# Reshaping a nanobody against the Volvox carteri sexual inducer glycoprotein

Our target, the sexual inducer glycoprotein or a portion of it: SLLAVCLVFMAVGLCTGQIVDVKFPSCRCERELTPFAIKSAATQLTSRNPGVVNLYCFEIGIVNSGSGACYTEPASQNLSKVSVYAQAAQRDRLSAFGVLLAGAPVSNMTYLTPRWDSLNMTTISNLNFSKTQANGTRICLELFKPTTINEFCEREGASGSFCWVALFNDNNCVPPNSTVVISKRLCCPRFQSFLSP

Our starting binder, a 118-residue nanobody: EVQLVESGGGLVQPGGSLTLSCAASGSTFTFNAMAWYRQAPGKKRELVAGILKSGTTFYMDSVKGRFTISRDNAKNSVYLQMNSLRAEDTAVYYCAAYYAGPDSRTYWGQGTLVTVSS

Predicted starting complex, target first:
Amino acid sequence: SLLAVCLVFMAVGLCTGQIVDVKFPSCRCERELTPFAIKSAATQLTSRNPGVVNLYCFEIGIVNSGSGACYTEPASQNLSKVSVYAQAAQRDRLSAFGVLLAGAPVSNMTYLTPRWDSLNMTTISNLNFSKTQANGTRICLELFKPTTINEFCEREGASGSFCWVALFNDNNCVPPNSTVVISKRLCCPRFQSFLSP
Amino acid sequence: EVQLVESGGGLVQPGGSLTLSCAASGSTFTFNAMAWYRQAPGKKRELVAGILKSGTTFYMDSVKGRFTISRDNAKNSVYLQMNSLRAEDTAVYYCAAYYAGPDSRTYWGQGTLVTVSS
């Protein structure tokens, strides 16, 4: 039967074309678009301390048109928080987040102490960026050598050199199973950002 | 002002052992990472071993199993136990300390010479 054939193929891995939905971000929020996005091309920059740390940056872009509830939500007209999906075992490898405004050299980067909303979710909050402030701004990971983006970021088994990055319209992480009523629509679109070849 | 002072270098025969020490002074904070680097004549400075504030360690491949890095966070000091020394380990060894504060910077010692020779 068709069911028996698929079960045999699944046993040998031939029916594994299913997309695995990653468990990120682990907050109660809708993953629909807001005006903010992360560009698919991540970059590695030379840090101020190149013998000590690797520096990987994710660039924020602006979605100029959209119509969904998260896109039009008043709270989504500013960017509050950014999170990166990280392997729990690698948490101590992250020395800092960096914020690099559009057009600024690495020497002008603002360094922020990482916060962890969960074992796998490192976060920079209280950004309060308007669209103008966010556009072209890079959010950077400063990782102790020899740690690379492949070792740091959680991909739930996917190959490649990328991180999952989520952008939030709220500074808090309401637990995903919470039934608390919140008047703001909580929005947290997520993006893959790849270290380009 | 932050100063790093290395000690413990010297002449040792192949197969011998040395312990390098490095003490930081002039800081009121615990460094995020401390490390030992080395530079042989005519070569670039290379990371030998590092240790994070958490105690997590990492080593270059050629020293794994022979060298052990440790630190004392209260004293802002780092140590390198070097065993089974080889001629290829001959170099000036530098202590480094990294602080990820607002200006994020690395502090370096002046170096201590290790010579492995029969």

Numbering runs sequentially along each chain, with no antibody scheme. Every structure and every verdict on binding here comes from computation, not measurement.

The site has three main parts. The target's Phe144, on a strand, meets binder residues 32, 33, 52 and 98. Its Asp92, in a helix, hydrogen-bonds to Ser54 and Thr56 in the binder's CDR2 loop. Its stretch from Arg48 to Val53 lies mostly against CDR3. Each step alters the best binder so far, which we call the template.

1. At first look, leucine in place of Ala33, asparagine in place of Asp103 and valine in place of Thr106 together seem to help predicted binding. Leu33 keeps the contact with target Phe144, and Val106 rests against target Asn49 and Val52. Hydrogen bonds from positions 103 and 106 disappear. Added hydrophobic surface may outweigh that loss, though no single change can take the credit. All three enter the template.

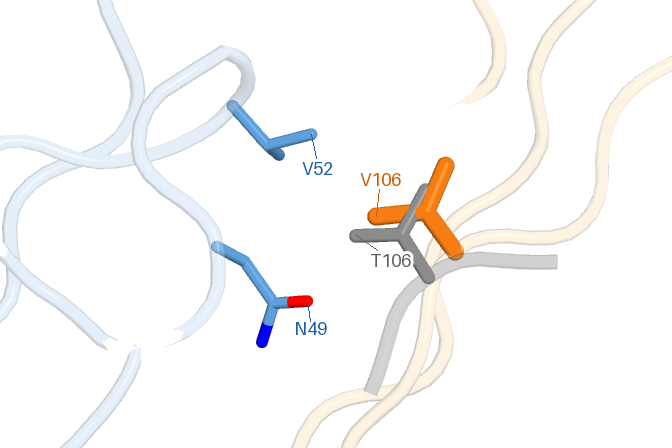
Valine in place of Thr106 beside target Asn49 and Val52, with the old side chain gray, the new one orange and target residues blue. The close-ups each come from a single predicted structure, whose polar contacts are dashed; the description keeps to bonds found in a majority of the models.

2. The predicted effect of isoleucine in place of Thr30 is favorable. Neither side chain at this CDR1 position touches the target consistently, so the contacts offer no explanation. We keep Ile30.

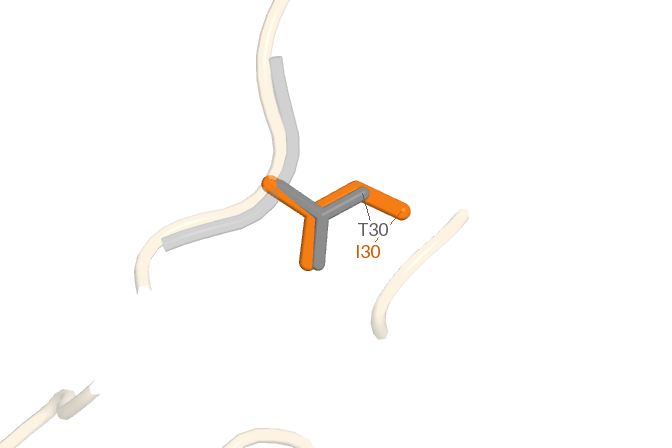
Isoleucine in place of Thr30, with no target residue near enough to draw.

3. When the template takes tyrosine in place of Leu52, modelled binding is greatly weakened. Leucine sits against target Asp92 and Phe144, whereas the variant cannot be placed reliably. The larger ring plausibly crowds this spot. Leu52 stays.

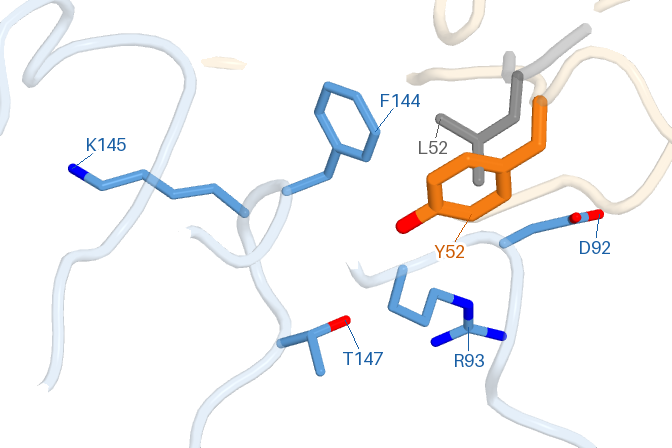
Tyrosine in place of Leu52, near target Asp92, Arg93 and Phe144.

4. Isoleucine in place of Asn32, methionine in place of Tyr98 and leucine in place of Val106 seem to hurt predicted binding badly. The original trio covers target Asn49, Val52, Val53 and Phe144. With three changes and no trustworthy complex, we cannot assign blame, and we keep none.

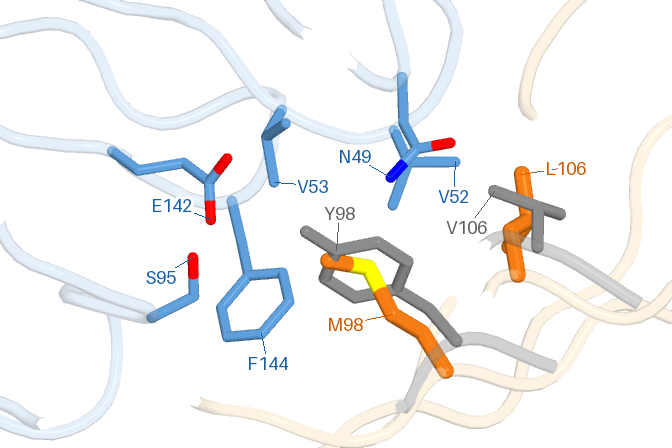
Methionine in place of Tyr98 and leucine in place of Val106, near target Asn49, Val52 and Phe144.

5. For lysine in place of Leu52, the computed effect is strongly unfavorable, and again no dependable arrangement emerges. Lysine could in principle pair with target Asp92, but leucine also touches target Phe144, where a charge is probably unwelcome. The template stands.

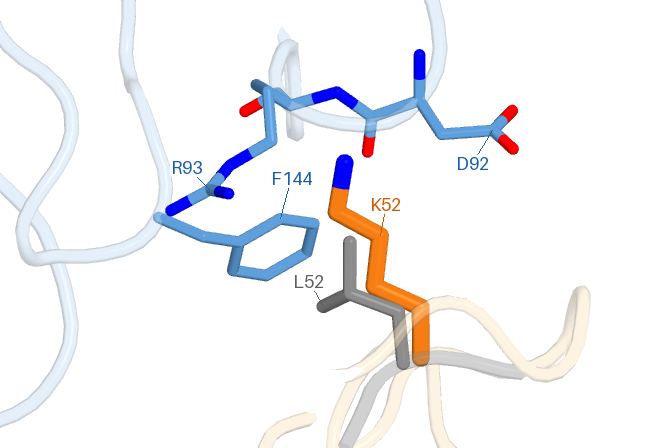
Lysine in place of Leu52, near target Asp92, Arg93 and Phe144.

6. With aspartate in place of Asn32, predicted binding improves. Asparagine leans on target Phe144 from CDR1, while the similarly sized, negatively charged aspartate only grazes it. That lighter contact does not explain the gain. Asp32 joins the template.

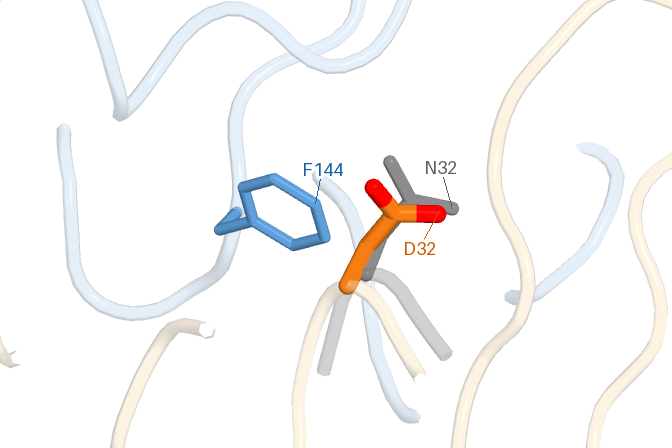
Aspartate in place of Asn32, beside target Phe144.

7. Serine in place of Ala100 looks neutral for predicted binding. This CDR3 alanine just brushes target Ser95 and Phe144, and the new serine hydrogen-bonds to the former. The bond may only repay the cost of taking a hydroxyl out of water. We retain alanine.

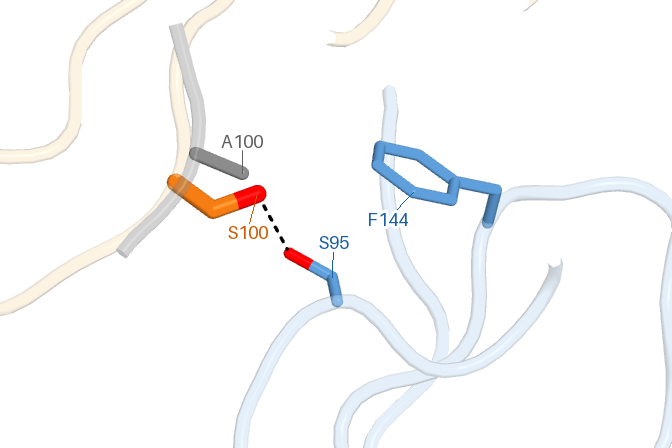
Serine in place of Ala100, near target Ser95 and Phe144.

8. The modelled effect of histidine in place of Thr56 is unfavorable. Both lie against target Arg93, but threonine hydrogen-bonds to target Asp92, and histidine bonds to the arginine instead. A small hydroxyl facing the carboxylate appears the better match, so Thr56 stays.

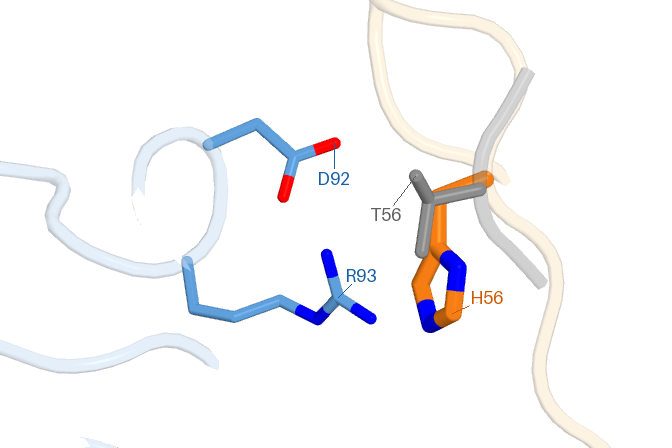
Histidine in place of Thr56, beside target Asp92 and Arg93.

9. When we put methionine in place of Pro102, expected binding is essentially unchanged. The backbone hydrogen bond to target Arg48 survives, and methionine reaches target Leu112. Binder Ala100 and Gly101 also engage target Ser95, yet the extra contacts bring no evident benefit. Proline remains.

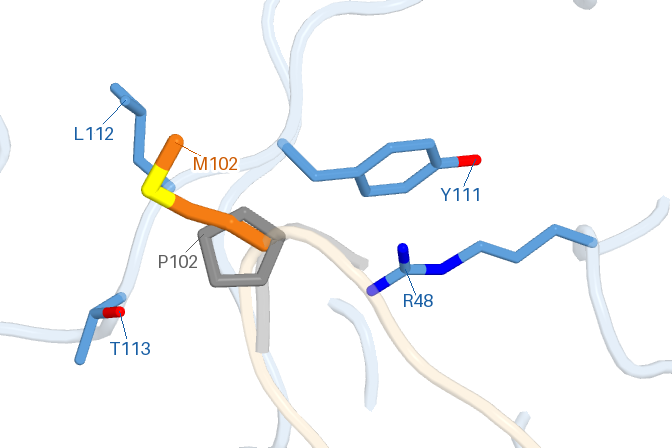
Methionine in place of Pro102, near target Arg48, Tyr111 and Leu112.

10. Lysine in place of Arg105 seems to help computed binding. This CDR3 position keeps its positive charge, and neither residue has a lasting contact with the target, so the cause is unclear. Lys105 is carried forward.

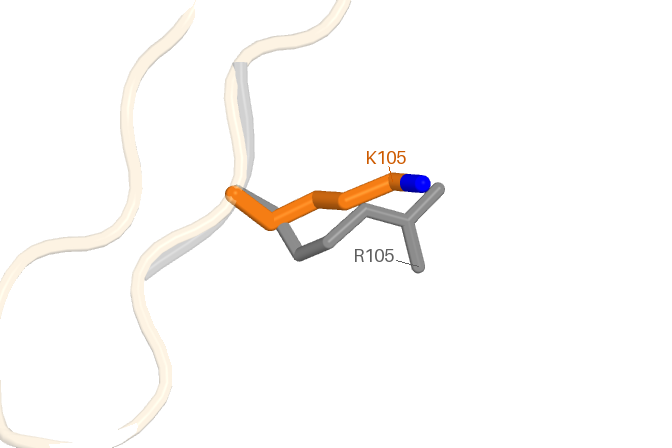
Lysine in place of Arg105, with no target residue near enough to draw.

11. For tryptophan in place of Tyr98, the prediction is strongly unfavorable. Both rings touch target Asn49, Val52, Val53 and Phe144, but the hydrogen bond moves from target Asn49 to Ser95. Binder Ser104 also loses its bond to that asparagine. The bulkier ring may push its neighbors out of position, and we keep tyrosine.

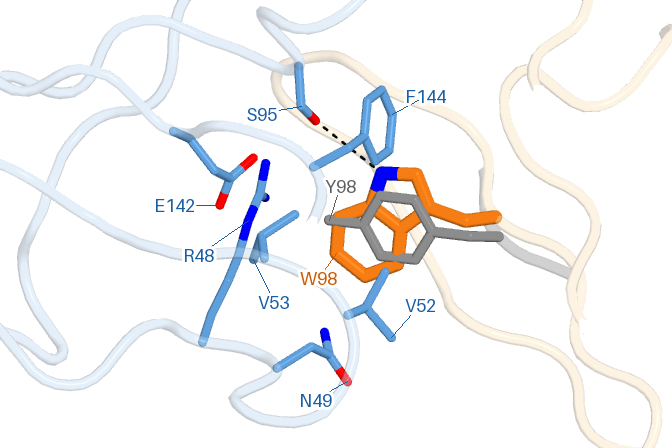
Tryptophan in place of Tyr98, among target Asn49, Val52, Ser95 and Phe144.

12. When the template takes methionine in place of Leu52, predicted binding weakens. Methionine still meets target Asp92 and Phe144, though binder Ser54 no longer nestles against the aspartate. Taken with tyrosine and lysine, this suggests a preference for leucine's compact, branched, nonpolar shape. Leucine stays.

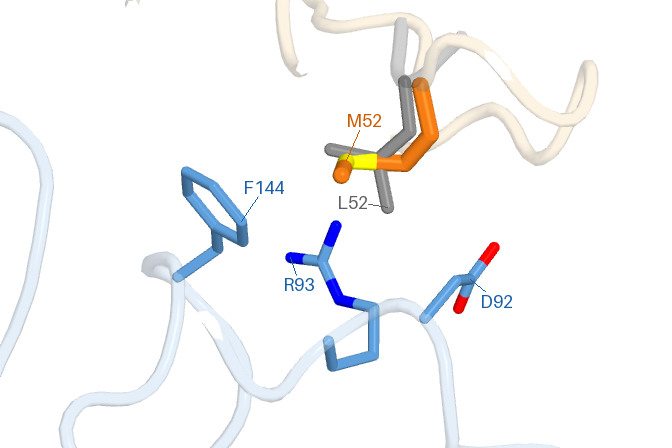
Methionine in place of Leu52, near target Asp92, Arg93 and Phe144.

13. Tyrosine in place of Pro102 seems to hurt modelled binding. Both residues bond to target Arg48 through the backbone and touch target Tyr111, so the direct contacts do not separate them. Since flexible methionine is tolerated, ring bulk is a likelier cause than lost rigidity. We keep proline.

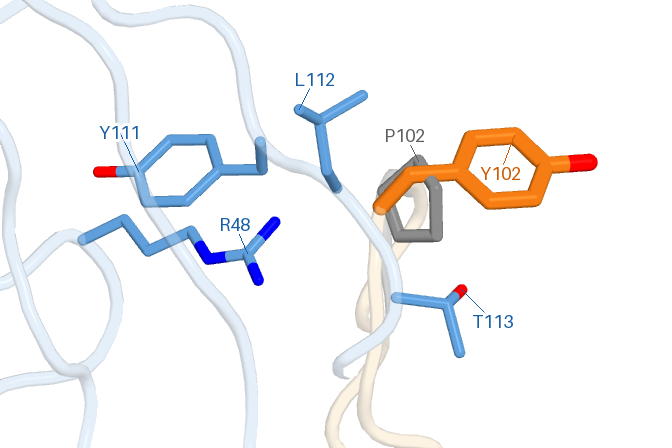
Tyrosine in place of Pro102, near target Arg48 and Tyr111.

14. The computed effect of alanine in place of Tyr98 is unfavorable. A methyl group holds none of tyrosine's contacts, and binder Ser104 loses its hydrogen bonds to target Arg48 and Asn49. The change probably leaves a gap in the interface, and we set it aside.

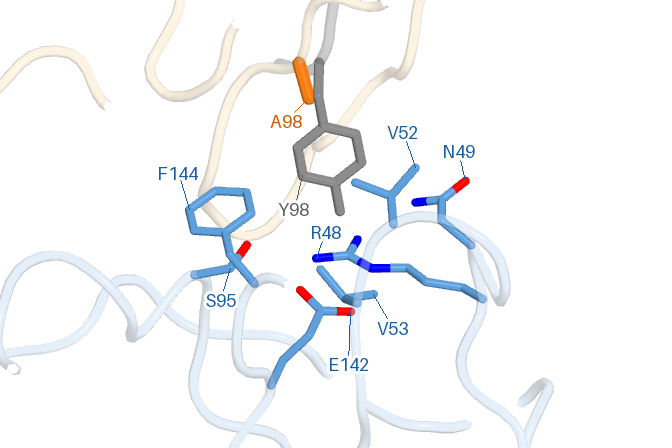
Alanine in place of Tyr98, with target Asn49, Val52, Val53 and Phe144.

15. With methionine in place of Tyr98, this time alone, predicted binding is about the same. Methionine loses the hydrogen bond to target Asn49 but still reaches target Val53 and Phe144. Binder Ser104 loses the same bonds as with alanine, which suggests that nonpolar reach makes the difference. With no gain, the template keeps tyrosine.

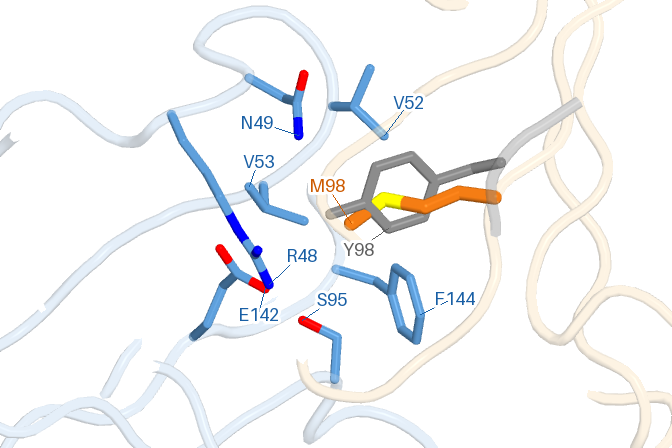
Methionine in place of Tyr98, with target Asn49, Val53 and Phe144.

16. Valine in place of Tyr98 appears to hurt predicted binding. Of tyrosine's partners on the target, valine touches only Val52. It is hydrophobic but apparently too short to reach target Val53 and Phe144. Tyrosine remains.

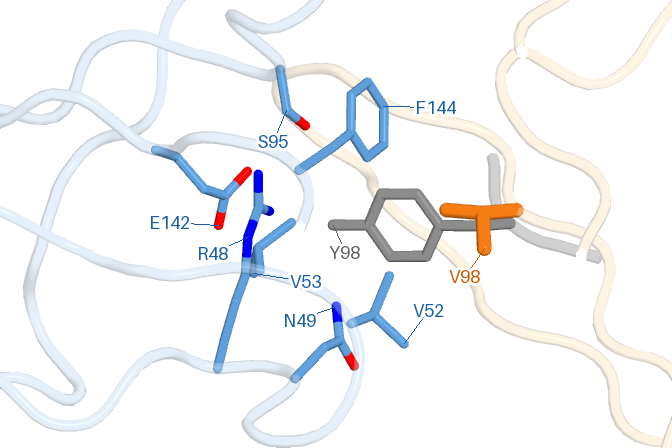
Valine in place of Tyr98, with target Val52, Val53 and Phe144.

17. The expected effect of glutamate in place of Asn103 is negligible. Either side chain only skims target Arg48, so opposite charges alone seem insufficient to make a useful pair here. Asn103 stays.

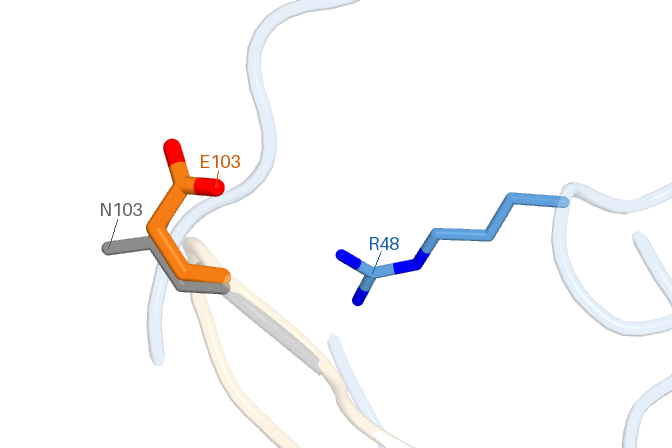
Glutamate in place of Asn103, beside target Arg48.

18. When we combine alanine in place of Thr57, alanine in place of Tyr98 and proline in place of Ala100, modelled binding falls sharply. No reliable complex emerges. In the template, Thr57 has no stable target contact and Ala100 only faint ones. Removing the tyrosine ring is already costly alone, and proline might also strain CDR3, but we cannot divide the loss among the three. None is kept.

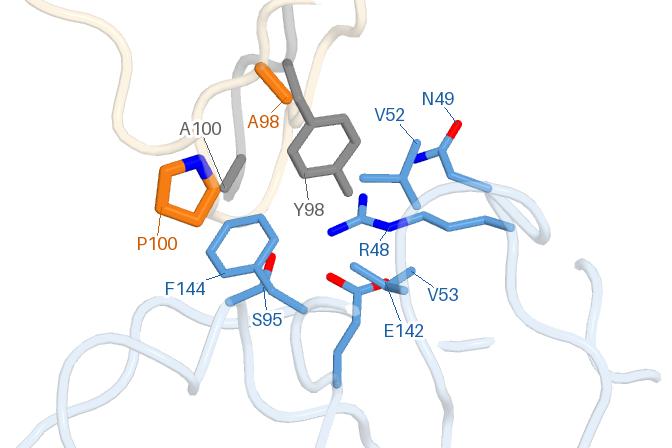
Alanine in place of Tyr98 and proline in place of Ala100, near target Val53, Ser95 and Phe144.

19. Asparagine in place of Asp32, phenylalanine in place of Tyr98 and serine in place of Ala100 seem to hurt predicted binding severely. Phenylalanine preserves the ring contacts but loses the hydrogen bond to target Asn49. Asn32 grazes target Phe144 and undoes an earlier gain, while Ser100, neutral before, touches target Ser95. These modest shifts do not explain so large a drop, and phenylalanine is not tested alone. The template is unchanged.

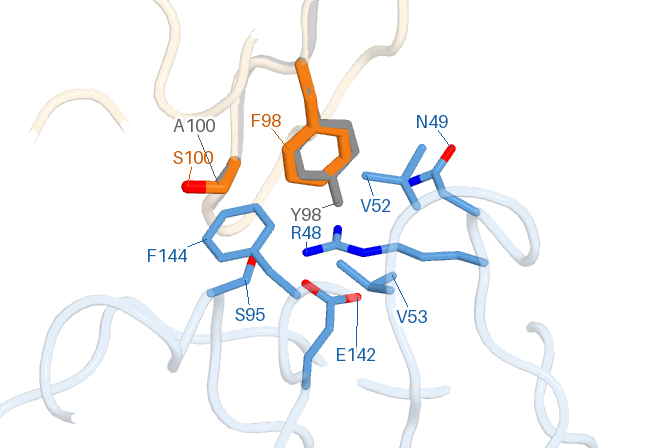
Phenylalanine in place of Tyr98 and serine in place of Ala100, near target Asn49, Ser95 and Phe144.

The best design is therefore the template from step 10, carrying Ile30, Asp32, Leu33, Asn103, Lys105 and Val106. It is predicted to bind far better than the start, and its interface is modelled with confidence.

Its sequence: EVQLVESGGGLVQPGGSLTLSCAASGSTFIFDLMAWYRQAPGKKRELVAGILKSGTTFYMDSVKGRFTISRDNAKNSVYLQMNSLRAEDTAVYYCAAYYAGPNSKVYWGQGTLVTVSS

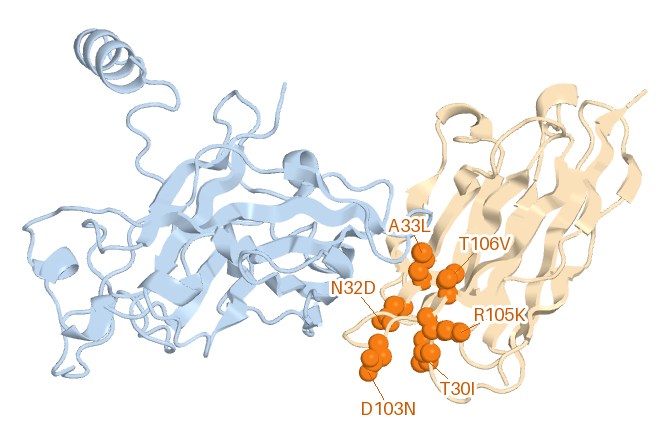
The whole final complex, with the target pale blue, the binder pale orange and side chains that differ from the start as orange spheres.

So what does this target want? The predictions favor well-fitted nonpolar cover for its Phe144, Val52 and Val53. On the binder, that means leucine at 52 and a side chain with enough reach at 98, either tyrosine or methionine. Leu33 and Val106 add to this cover, though their benefit is seen only jointly with Asn103.

Around that core, the favored binder offers small hydroxyl groups: Ser54 and Thr56 to target Asp92, and Ser104 to target Arg48 and Asn49. Its framework Tyr37 bonds to the backbone of target Gly51, and its own backbone at 101 and 102 holds target Arg48. Binder Ile30, Asp32 and Lys105 are also favored, for reasons the contacts do not reveal.

The predictions argue against tyrosine, lysine or methionine at binder position 52, short side chains or tryptophan at 98, histidine at 56 and tyrosine at 102. Extra contacts at 100 or 102 bring no predicted gain, so a close fit at the core appears to matter more than adding contacts around it.